# Mutating an antibody Fv against a Campylobacter cyclophilin domain protein

The target is a cyclophilin domain protein from Campylobacter: MKIVFITQSGKVFATLNDSKISRDFYSLLPLKIELKDYAGAEKYAKLARPLDIRDEPSTDGKKGDISYFAPWGNFVIYYKNQPFYEGIIRLGRFDGDFNAVINSKNVEIKVVK

The starting Fv, numbered sequentially along each chain, is: VH: EVQLQQSGAELVKPGASVKLSCTASGFNIYTDDIHWVKQRPEQGLEWIGRILPFLRSIKYDPKFQGKATITADTSSNSAYLQLSSLTSEDTAVYYCSRRGYASGRDYWGQGTLVTVSA VL: DIQMTQSPSSLSASLGGKVTITCKASQDINKNLAWYQHKPGKGPRLLIHYADNLAPGIPSRFSGSGSGRDYSFSISNLEPEDIATYYCLQDLGLSTFGGGTKLEIK

Predicted structure:
Amino acid sequence: MKIVFITQSGKVFATLNDSKISRDFYSLLPLKIELKDYAGAEKYAKLARPLDIRDEPSTDGKKGDISYFAPWGNFVIYYKNQPFYEGIIRLGRFDGDFNAVINSKNVEIKVVK
Amino acid sequence: EVQLQQSGAELVKPGASVKLSCTASGFNIYTDDIHWVKQRPEQGLEWIGRILPFLRSIKYDPKFQGKATITADTSSNSAYLQLSSLTSEDTAVYYCSRRGYASGRDYWGQGTLVTVSA
Amino acid sequence: DIQMTQSPSSLSASLGGKVTITCKASQDINKNLAWYQHKPGKGPRLLIHYADNLAPGIPSRFSGSGSGRDYSFSISNLEPEDIATYYCLQDLGLSTFGGGTKLEIK
């Protein structure tokens, strides 16, 4: 599933996994979100509702990952590698350079047809 | 301020059970990963298990399955470690700890001494 | 079940010197490894997480490296406060400590 981030500096493309949680996230689009920083490694925004996490494995956070941190209900973008933690669930990845997203305070996320 | 306050020292007989508590302040244990660790001077540190209450995720080292039971009570903001069928091998200091998500920070309780003596 | 082999079990070194401690995992743990300092009467202190990231407030004379199954931890410019036992810990949902390394400074 292809998605696009609309930023002041341009468009950034990403690909979501073919999973139940990624389809649940996809169903929320379009979204306008304010990105906040966490730990100097992640950008995050709290989603308006929890995603369906049933049967989803916990993962690490690799640079370029788009993930969900279930305990806090957060949409997460990793711009540095982070270790395994229970409750991190991968949604997808950026297709290439995503600095325009990391350097933006506000972004809009849309589906790509 | 994040703190973990553990229950006091226990003197117990072989074959009995004991339940240790770990009460959090400054954070909500419901959404955090709480670990239990056994420390014996000659054996070093041993990881017992962990709980993340939000996910209802509880995991144990295989050596402690059947020995240890980890629970949490969100209304008291507390995690618990129950040890059953106590032997002299269970004499140790037991720590609870909170591992912070993605921060490189963790917090440790002060430890609880359990002494198993006839 | 992942086993951790930590070496050496003890070390003696001089002030201002450097020591290196190693941990080998029984399988690939993909840098999911931390280093702890433990002193008598205190809880363990996190020094390094994710194999090579300094924990907040930890001096840069502590360092870690490695990948796959093989990991190293070093202390440079040894100080008297570094007298402690050091442990590696792997964490992939189940955790395992290494056997520990007792550091003495002569």
């Amino acid at each position: 599933m292809k998605i696009v981030f609309i930023t002041q500096s341009g468009k950034v493309f990403a690909t979501l996994n073919d999973s139940k949680i990624s389809r649940d996230f996809y169903s929320l689009l379009p979204l306008k979100i304010e990105l906040k920083d966490y730990a100097g490694a992640e950008k995050y925004a709290k989603l308006a509702r929890p995603l369906d996490i049933r049967d989803e494995p916990s993962t690490d956070g690799k640079k370029g990952d788009i993930s969900y941190f279930a305990p806090w209900g957060n949409f997460v973008i990793y711009y540095k590698n982070q270790p395994f933690y229970e409750g991190i669930i991968r949604l997808g990845r950026f297709d290439g350079d995503f600095n325009a997203v990391i350097n933006s305070k506000n972004v809009e996320i849309k589906v790509v047809k | 301020e994040v703190q973990l306050q553990q229950s006091g020292a226990e003197l117990v007989k072989p074959g009995a059970s004991v339940k240790l508590s770990c009460t959090a302040s400054g954070f909500n244990i419901y959404t955090d990963d709480i670990h239990w660790v056994k420390q014996r001077p000659e054996q070093g540190l041993e990881w017992i298990g962990r709980i993340l209450p939000f996910l209802r995720s509880i995991k144990y080292d295989p050596k402690f399955q059947g020995k240890a039971t980890i629970t949490a009570d969100t209304s008291s903001n507390s995690a618990y470690l129950q040890l059953s069928s106590l032997t002299s091998e269970d004499t140790a200091v037991y720590y609870c700890s909170r591992r912070g998500y993605a921060s490189g920070r963790d917090y440790w309780g002060q430890g609880t001494l359990v002494t198993v003596s006839a | 079940d992942i086993q951790m082999t930590q070496s050496p079990s003890s070390l003696s070194a001089s002030l201002g010197g450097k020591v290196t401690i190693t941990c080998k995992a029984s399988q690939d743990i993909n840098k999911n490894l931390a280093w702890y300092q433990h002193k008598p009467g205190k809880g363990p202190r996190l020094l390094i997480h994710y194999a090579d990231n300094l924990a907040p407030g930890i001096p840069s004379r502590f360092s870690g490296s490695g990948s796959g199954r093989d990991y190293s931890f070093s202390i440079s410019n040894l100080e008297p406060e570094d007298i402690a036992t050091y442990y590696c810990l792997q964490d992939l949902g189940l955790s395992t400590f290494g056997g520990g390394t007792k550091l003495e400074i002569k």

All structures and binding effects described here are predicted by computer, and none is measured in a laboratory.

## 1. Heavy-chain Lys59 to His

What happens when histidine replaces this CDR-H2 lysine?

The result is a large predicted loss against the starting Fv, which remains the working design. Heavy-chain Lys59 forms a salt bridge with Glu86, in a target loop. Histidine is shorter and mostly uncharged, so it may be a poor partner for that carboxylate. The candidate cannot be placed reliably on the target, leaving its contacts unknown.

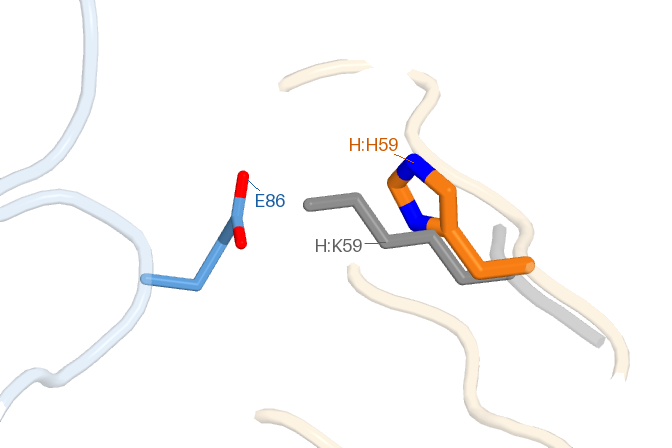
Heavy-chain Lys59 to His is overlaid on the earlier pose beside target Glu86, with the old side chain gray, the new one orange and the target blue. Only one of the repeated predictions is pictured each time, with dashes for its possible hydrogen bonds; only those that persist from model to model count as bonds in the text.

## 2. Heavy-chain Arg50 to Ser

How does a small polar residue fare at this CDR-H2 position?

It ranks far worse than the working design. Heavy-chain Arg50 lies against target Glu86 and forms another salt bridge with it. No trustworthy complex emerges with serine, which probably lacks both the reach and the charge to take over.

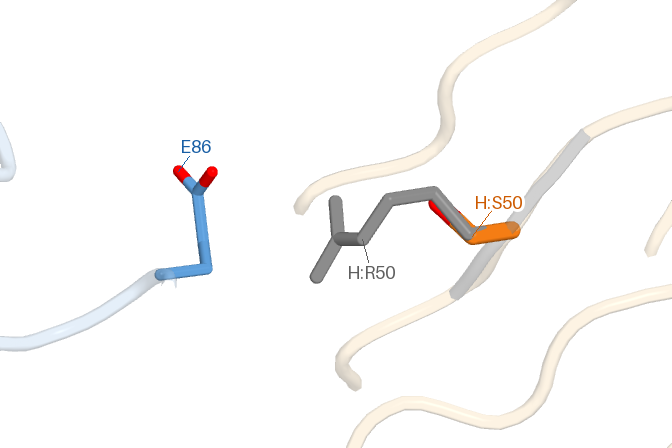
Heavy-chain Arg50 to Ser is overlaid on the earlier pose beside target Glu86.

## 3. Light-chain Leu92 to Met

What does exchanging one hydrophobic residue for another do in CDR-L3?

The ranking is essentially unchanged, and leucine stays. Both side chains only graze target Phe84, so there seems to be little contact for the mutation to alter.

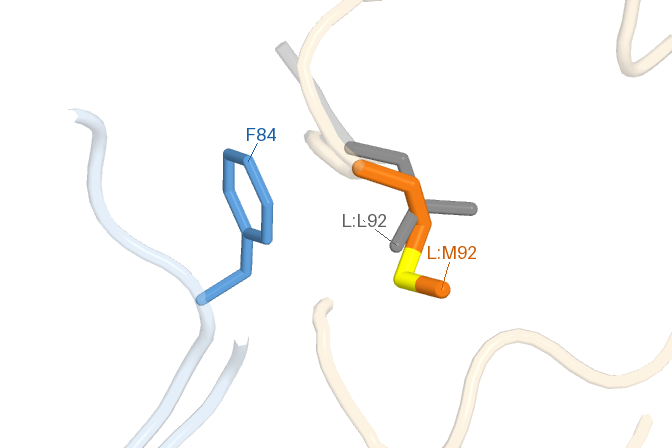
Light-chain Leu92 to Met is shown with target Phe84.

## 4. Heavy-chain Thr31 to Ser and Arg50 to Trp

What follows from trimming a CDR-H1 residue while adding a ring in CDR-H2?

The candidate underperforms badly in silico. In the working design, heavy-chain Thr31 rests on target Pro71 and heavy-chain Arg50 pairs with target Glu86; the candidate's placement is too uncertain to read. Losing the positive charge is a plausible cause, as in candidate 2, but the two mutations cannot be judged separately.

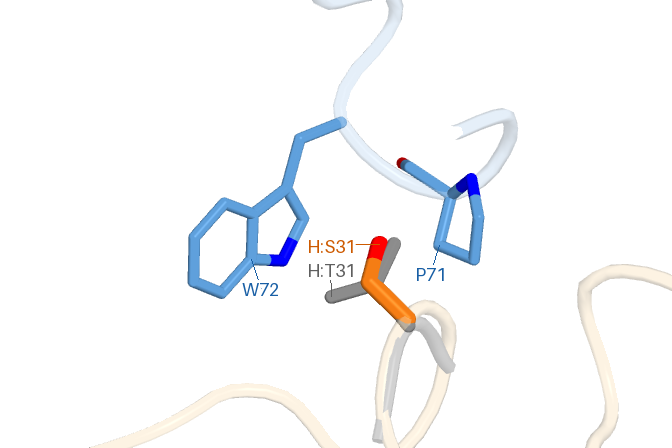
Heavy-chain Thr31 to Ser is overlaid on the earlier pose near target Pro71 and Trp72.

## 5. Heavy-chain Arg50 to Glu

What is the effect of reversing this charge?

The candidate is a far poorer predicted binder, with no dependable pose. Glutamate would put a negative charge where arginine forms its salt bridge with target Glu86, presumably turning attraction into repulsion.

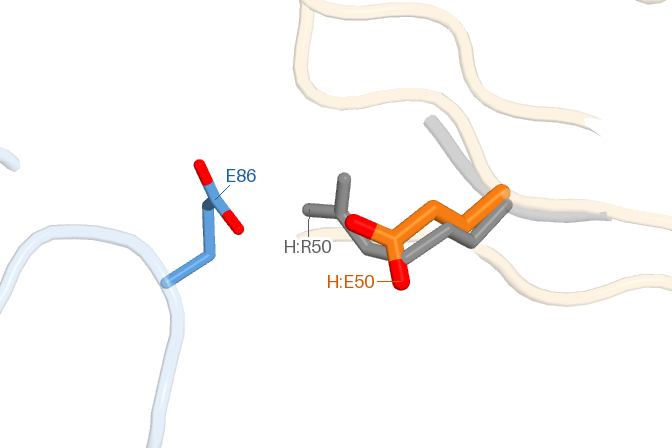
Heavy-chain Arg50 to Glu is superimposed on the earlier pose next to target Glu86.

## 6. Heavy-chain Leu52 to Thr and light-chain Asn32 to His

How does the design respond to one mutation in each chain?

It suffers a large predicted loss. Heavy-chain Leu52 in CDR-H2 packs against target Glu86, while light-chain Asn32 in CDR-L1 hydrogen-bonds to the backbone of target Phe84. Threonine may offer too little packing surface, or histidine may not fit the bond's geometry. Without a reliable structure or separate tests, either or both could be responsible.

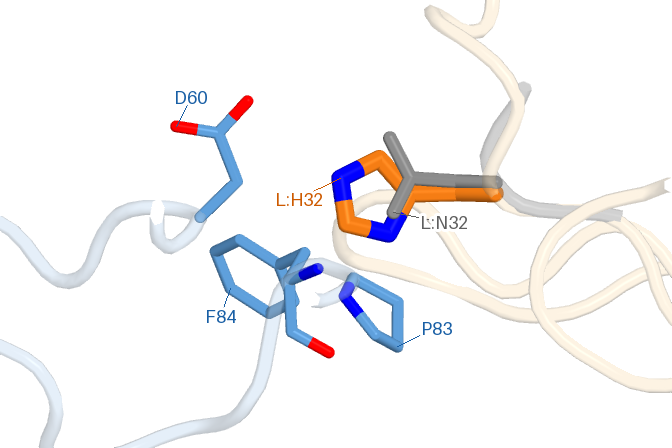
Light-chain Asn32 to His is overlaid on the earlier pose with target Asp60, Pro83 and Phe84.

## 7. Light-chain Asn30 to Glu

What does an acidic residue do at this CDR-L1 position?

It ranks about the same and is not kept. Asparagine hydrogen-bonds to target Asp60, whereas glutamate brings a like charge close to it. Elsewhere, heavy-chain Thr31 and Asp33 gain hydrogen bonds to target Trp72 and Tyr85, respectively, and some heavy-chain packing on target Glu86 and Tyr38 disappears. These shifts may cancel, or the original bond may matter little.

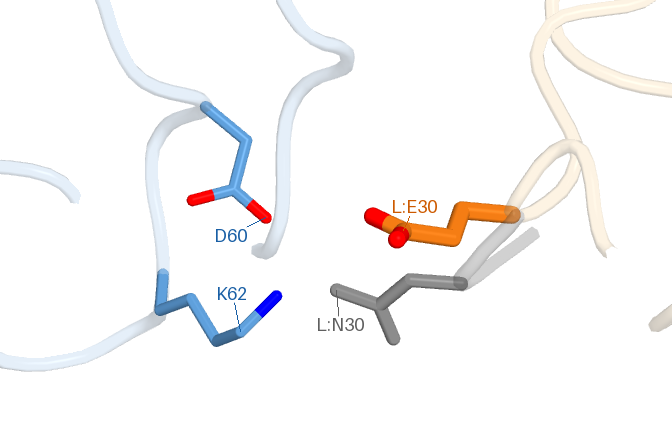
Light-chain Asn30 to Glu is shown with target Asp60 and Lys62.

## 8. Light-chain Tyr50 to Val

How does valine compare with tyrosine in CDR-L2?

It ranks far worse. Light-chain Tyr50 lies along the target loop residues Asn81, Gln82 and Pro83. A short, branched side chain probably cannot cover that stretch as the broad ring does, though the candidate yields no convincing complex to confirm this.

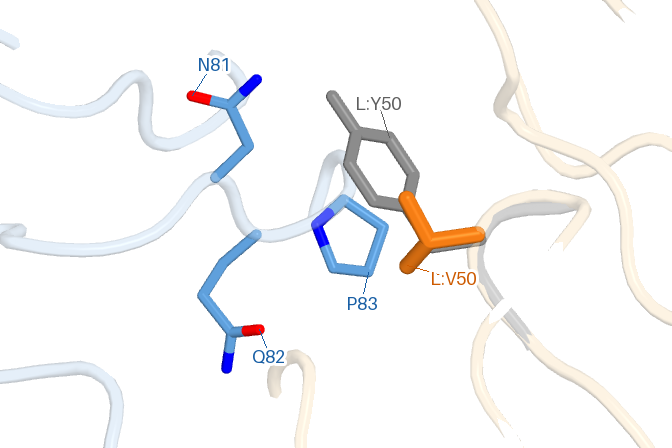
Light-chain Tyr50 to Val is overlaid on the earlier pose beside target Asn81, Gln82 and Pro83.

## 9. Light-chain Tyr50 to His

What if the replacement is another aromatic ring?

This also brings a large predicted loss, and the binding mode is unresolved. Histidine is smaller and more polar than tyrosine. Together with the valine result, this suggests that target Asn81, Gln82 and Pro83 favor tyrosine's larger surface, and that a ring alone is insufficient.

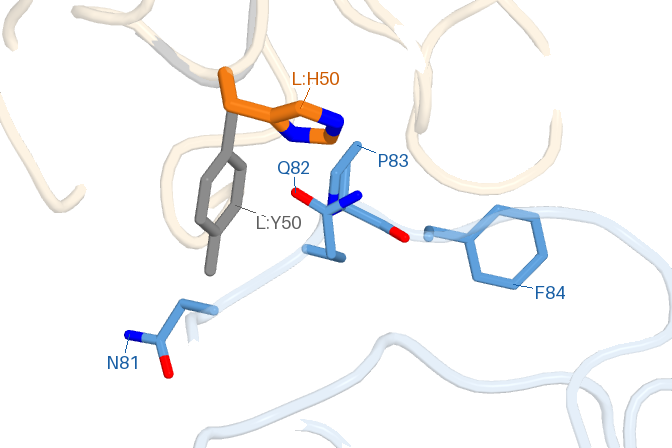
Light-chain Tyr50 to His is superimposed on the earlier pose with target Asn81, Gln82, Pro83 and Phe84.

## 10. Heavy-chain Ala102 to Gly

What comes of removing a methyl group from CDR-H3?

The candidate outperforms the working design in silico and replaces it. Alanine packs against target Tyr38 and uses its backbone to hydrogen-bond to target Gln82. Glycine gives up the packing but keeps the bond, and heavy-chain Leu52 gains contact with target Pro71. The contacts do not fully explain the gain; glycine's backbone freedom may let the loop settle more comfortably.

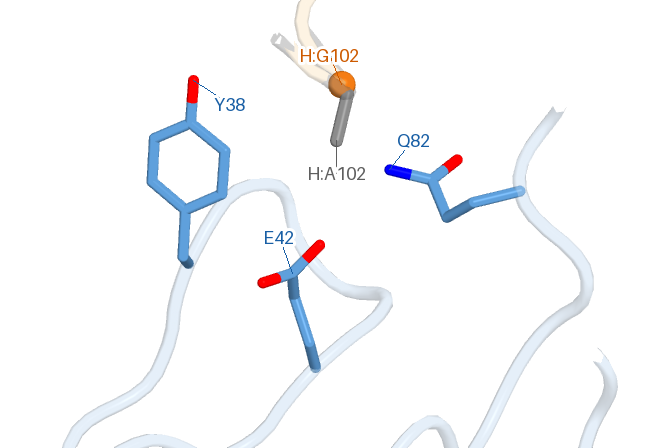
Heavy-chain Ala102 to Gly is shown with target Tyr38, Glu42 and Gln82.

## 11. Heavy-chain Arg50 to Leu

With heavy-chain Gly102 in place, how does an aliphatic residue fare here?

It makes a far poorer predicted binder, whose position on the target is uncertain. Leucine might imitate arginine's packing, but it cannot form the salt bridge with target Glu86. Serine, tryptophan, glutamate and leucine differ widely in shape yet all lack a positive charge, which points to that charge as the important feature.

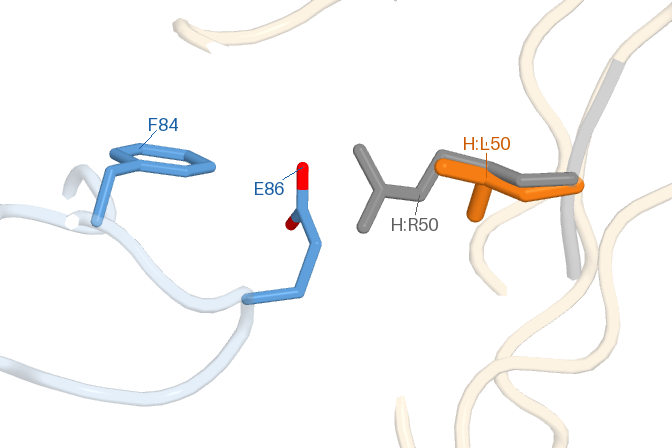
Heavy-chain Arg50 to Leu is overlaid on the earlier pose near target Phe84 and Glu86.

## 12. Heavy-chain Gly100 to Arg and Gly102 to Thr

What happens when two CDR-H3 glycines acquire side chains?

The candidate ranks far worse. Heavy-chain Gly100 only brushes target Tyr85, whereas arginine packs against target Trp72. Heavy-chain Thr102 trades glycine's backbone bond to target Gln82 for packing on that residue and a hydrogen bond to target Glu42. These new contacts do not account for the loss. Crowding or backbone strain is possible, from either mutation or both.

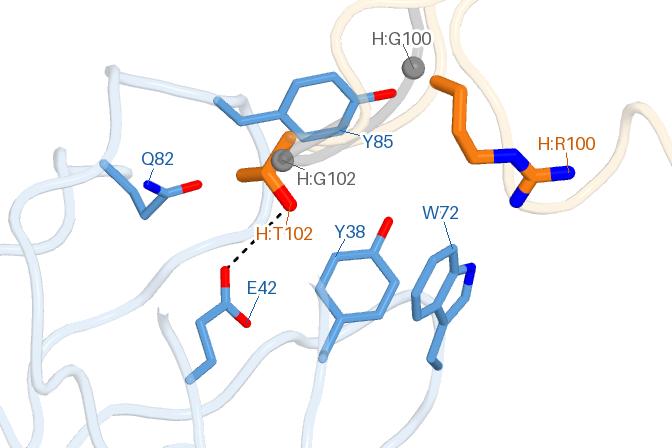
Heavy-chain Gly100 to Arg and Gly102 to Thr are shown with target Tyr38, Glu42, Trp72, Gln82 and Tyr85.

## 13. Heavy-chain Asp33 to Thr

How does a neutral hydroxyl compare with a carboxylate in CDR-H1?

It gives a predicted gain, and the mutation joins the working design. Aspartate rests against target Tyr85, while threonine hydrogen-bonds to it. That bond may help, as may removing a negative charge near target Glu86. Meanwhile, heavy-chain Leu52 loses its contact with target Pro71, and heavy-chain Lys59 loses its salt bridge with target Glu86. The bridge thus looks dispensable here and may not be the whole explanation for candidate 1.

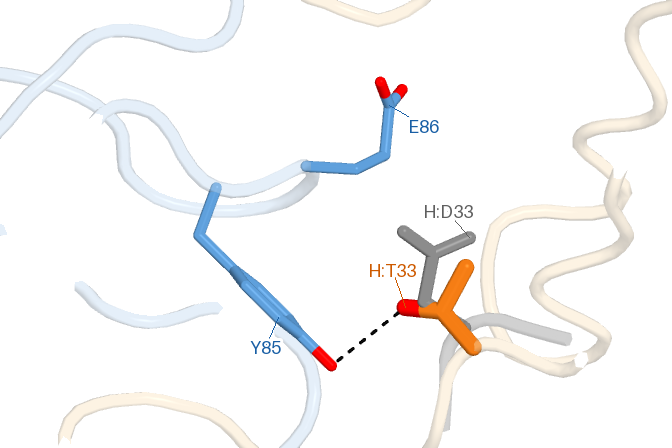
Heavy-chain Asp33 to Thr is shown with target Tyr85 and Glu86.

## 14. Heavy-chain Tyr101 to Asn

What is the effect of an amide in place of this CDR-H3 ring?

The candidate underperforms in silico by a wide margin. Heavy-chain Tyr101 nestles among target Tyr38, Glu42, Phe69, Trp72, Tyr85 and Ile88, and hydrogen-bonds to target Glu42 and Tyr78. Asparagine retains only a backbone hydrogen bond to target Tyr38 and packing against target Tyr85. It probably leaves this largely aromatic pocket underfilled, and contacts gained elsewhere with target Pro71 and Trp72 do not compensate.

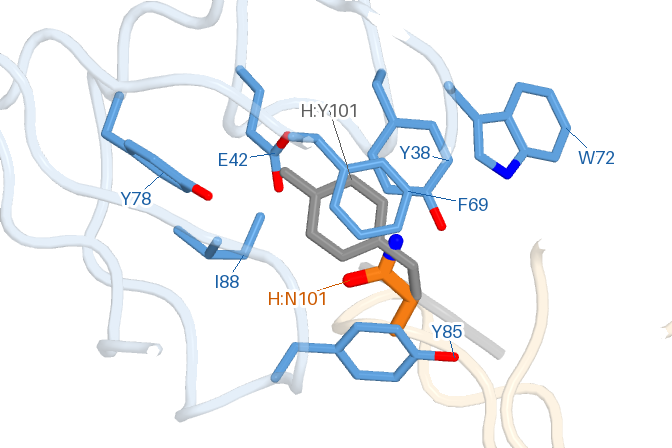
Heavy-chain Tyr101 to Asn is shown among target Tyr38, Glu42, Phe69, Trp72, Tyr78, Tyr85 and Ile88.

## 15. Heavy-chain Gly100 to Ala and light-chain Gly93 to Leu

What follows from replacing a glycine in both CDR-H3 and CDR-L3?

The candidate is a better predicted binder, and both mutations are carried forward. Heavy-chain Ala100, like glycine, scarcely reaches target Tyr85. Light-chain Leu93 turns a glancing contact with target Phe84 into packing against both target Phe84 and Glu86. Heavy-chain Thr31 also gains a backbone hydrogen bond to target Trp72. The leucine's added surface is a plausible contributor, but neither mutation is tested alone, so the gain belongs to the pair.

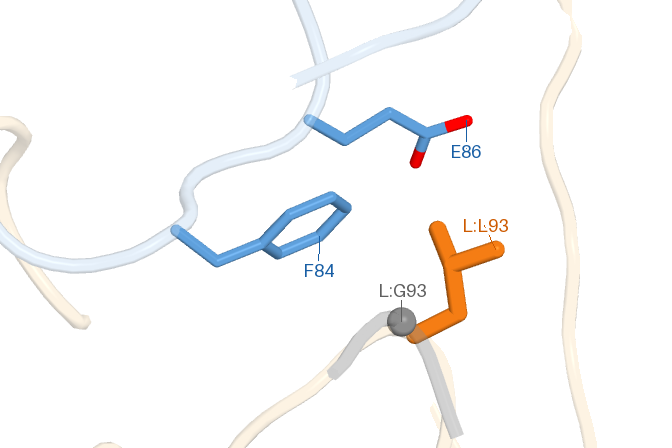
Light-chain Gly93 to Leu is shown with target Phe84 and Glu86.

## 16. Heavy-chain Leu52 to Tyr and Phe54 to Met

What happens when CDR-H2 gains a ring at one position and gives one up at another?

The outcome is a large predicted loss, so the working design stands. In that design, heavy-chain Leu52 touches target Pro71 and Glu86, and heavy-chain Phe54 covers the helical target residues Ala70 and Pro71. Tyrosine could be too bulky, or methionine a poor substitute for a flat ring against proline. The candidate has no credible pose, and the two effects cannot be separated.

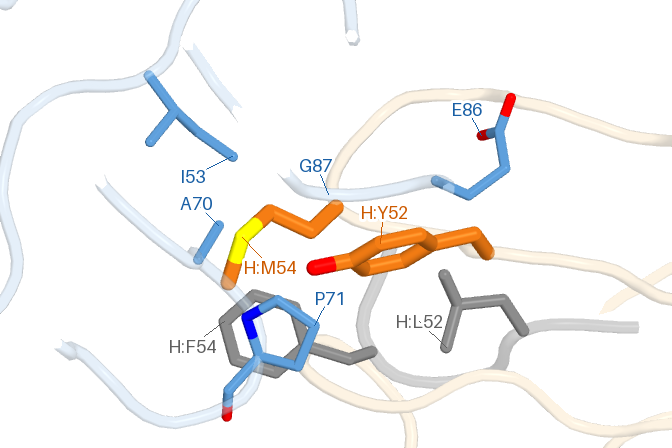
Heavy-chain Leu52 to Tyr and Phe54 to Met are overlaid on the earlier pose with target Ile53, Ala70, Pro71, Glu86 and Gly87.

## The final design and what the predictions favor

The best design overall is candidate 15: VH: EVQLQQSGAELVKPGASVKLSCTASGFNIYTDTIHWVKQRPEQGLEWIGRILPFLRSIKYDPKFQGKATITADTSSNSAYLQLSSLTSEDTAVYYCSRRAYGSGRDYWGQGTLVTVSA VL: DIQMTQSPSSLSASLGGKVTITCKASQDINKNLAWYQHKPGKGPRLLIHYADNLAPGIPSRFSGSGSGRDYSFSISNLEPEDIATYYCLQDLLLSTFGGGTKLEIK

It carries heavy-chain Asp33 to Thr, Gly100 to Ala and Ala102 to Gly, plus light-chain Gly93 to Leu. It ranks far better than the starting Fv, and its interface is modelled with confidence.

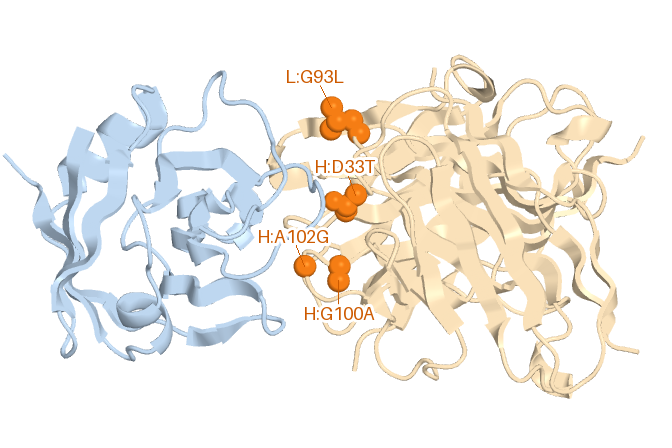
The whole final complex is shown with the target pale blue, the binder pale orange and the side chains that differ from the start as orange spheres.

The predictions favor three anchors. Heavy-chain Tyr101 supplies a large ring for the target's aromatic pocket and a hydroxyl for target Glu42 and Tyr78. Heavy-chain Arg50 supplies a long, positive side chain for target Glu86. Light-chain Tyr50 spreads a broad ring over target Asn81 through Pro83. Lysine is also preferred to histidine at heavy-chain position 59, although its salt bridge is absent from the final model.

Around these anchors, the predictions favor a small, neutral hydrogen-bonding residue at heavy-chain position 33, facing target Tyr85, and glycine at heavy-chain position 102. Light-chain Leu93, against target Phe84 and Glu86, is favored together with the small heavy-chain Ala100. Light-chain positions 30 and 92 each tolerate the one substitution tried.

The predictions argue against shrinking either anchoring tyrosine, removing the positive charge at heavy-chain position 50, or introducing heavy-chain Arg100 and Thr102 together. They also support keeping the hydrophobic heavy-chain Leu52 and Phe54 and the hydrogen-bonding light-chain Asn32, though that evidence comes only from paired mutations.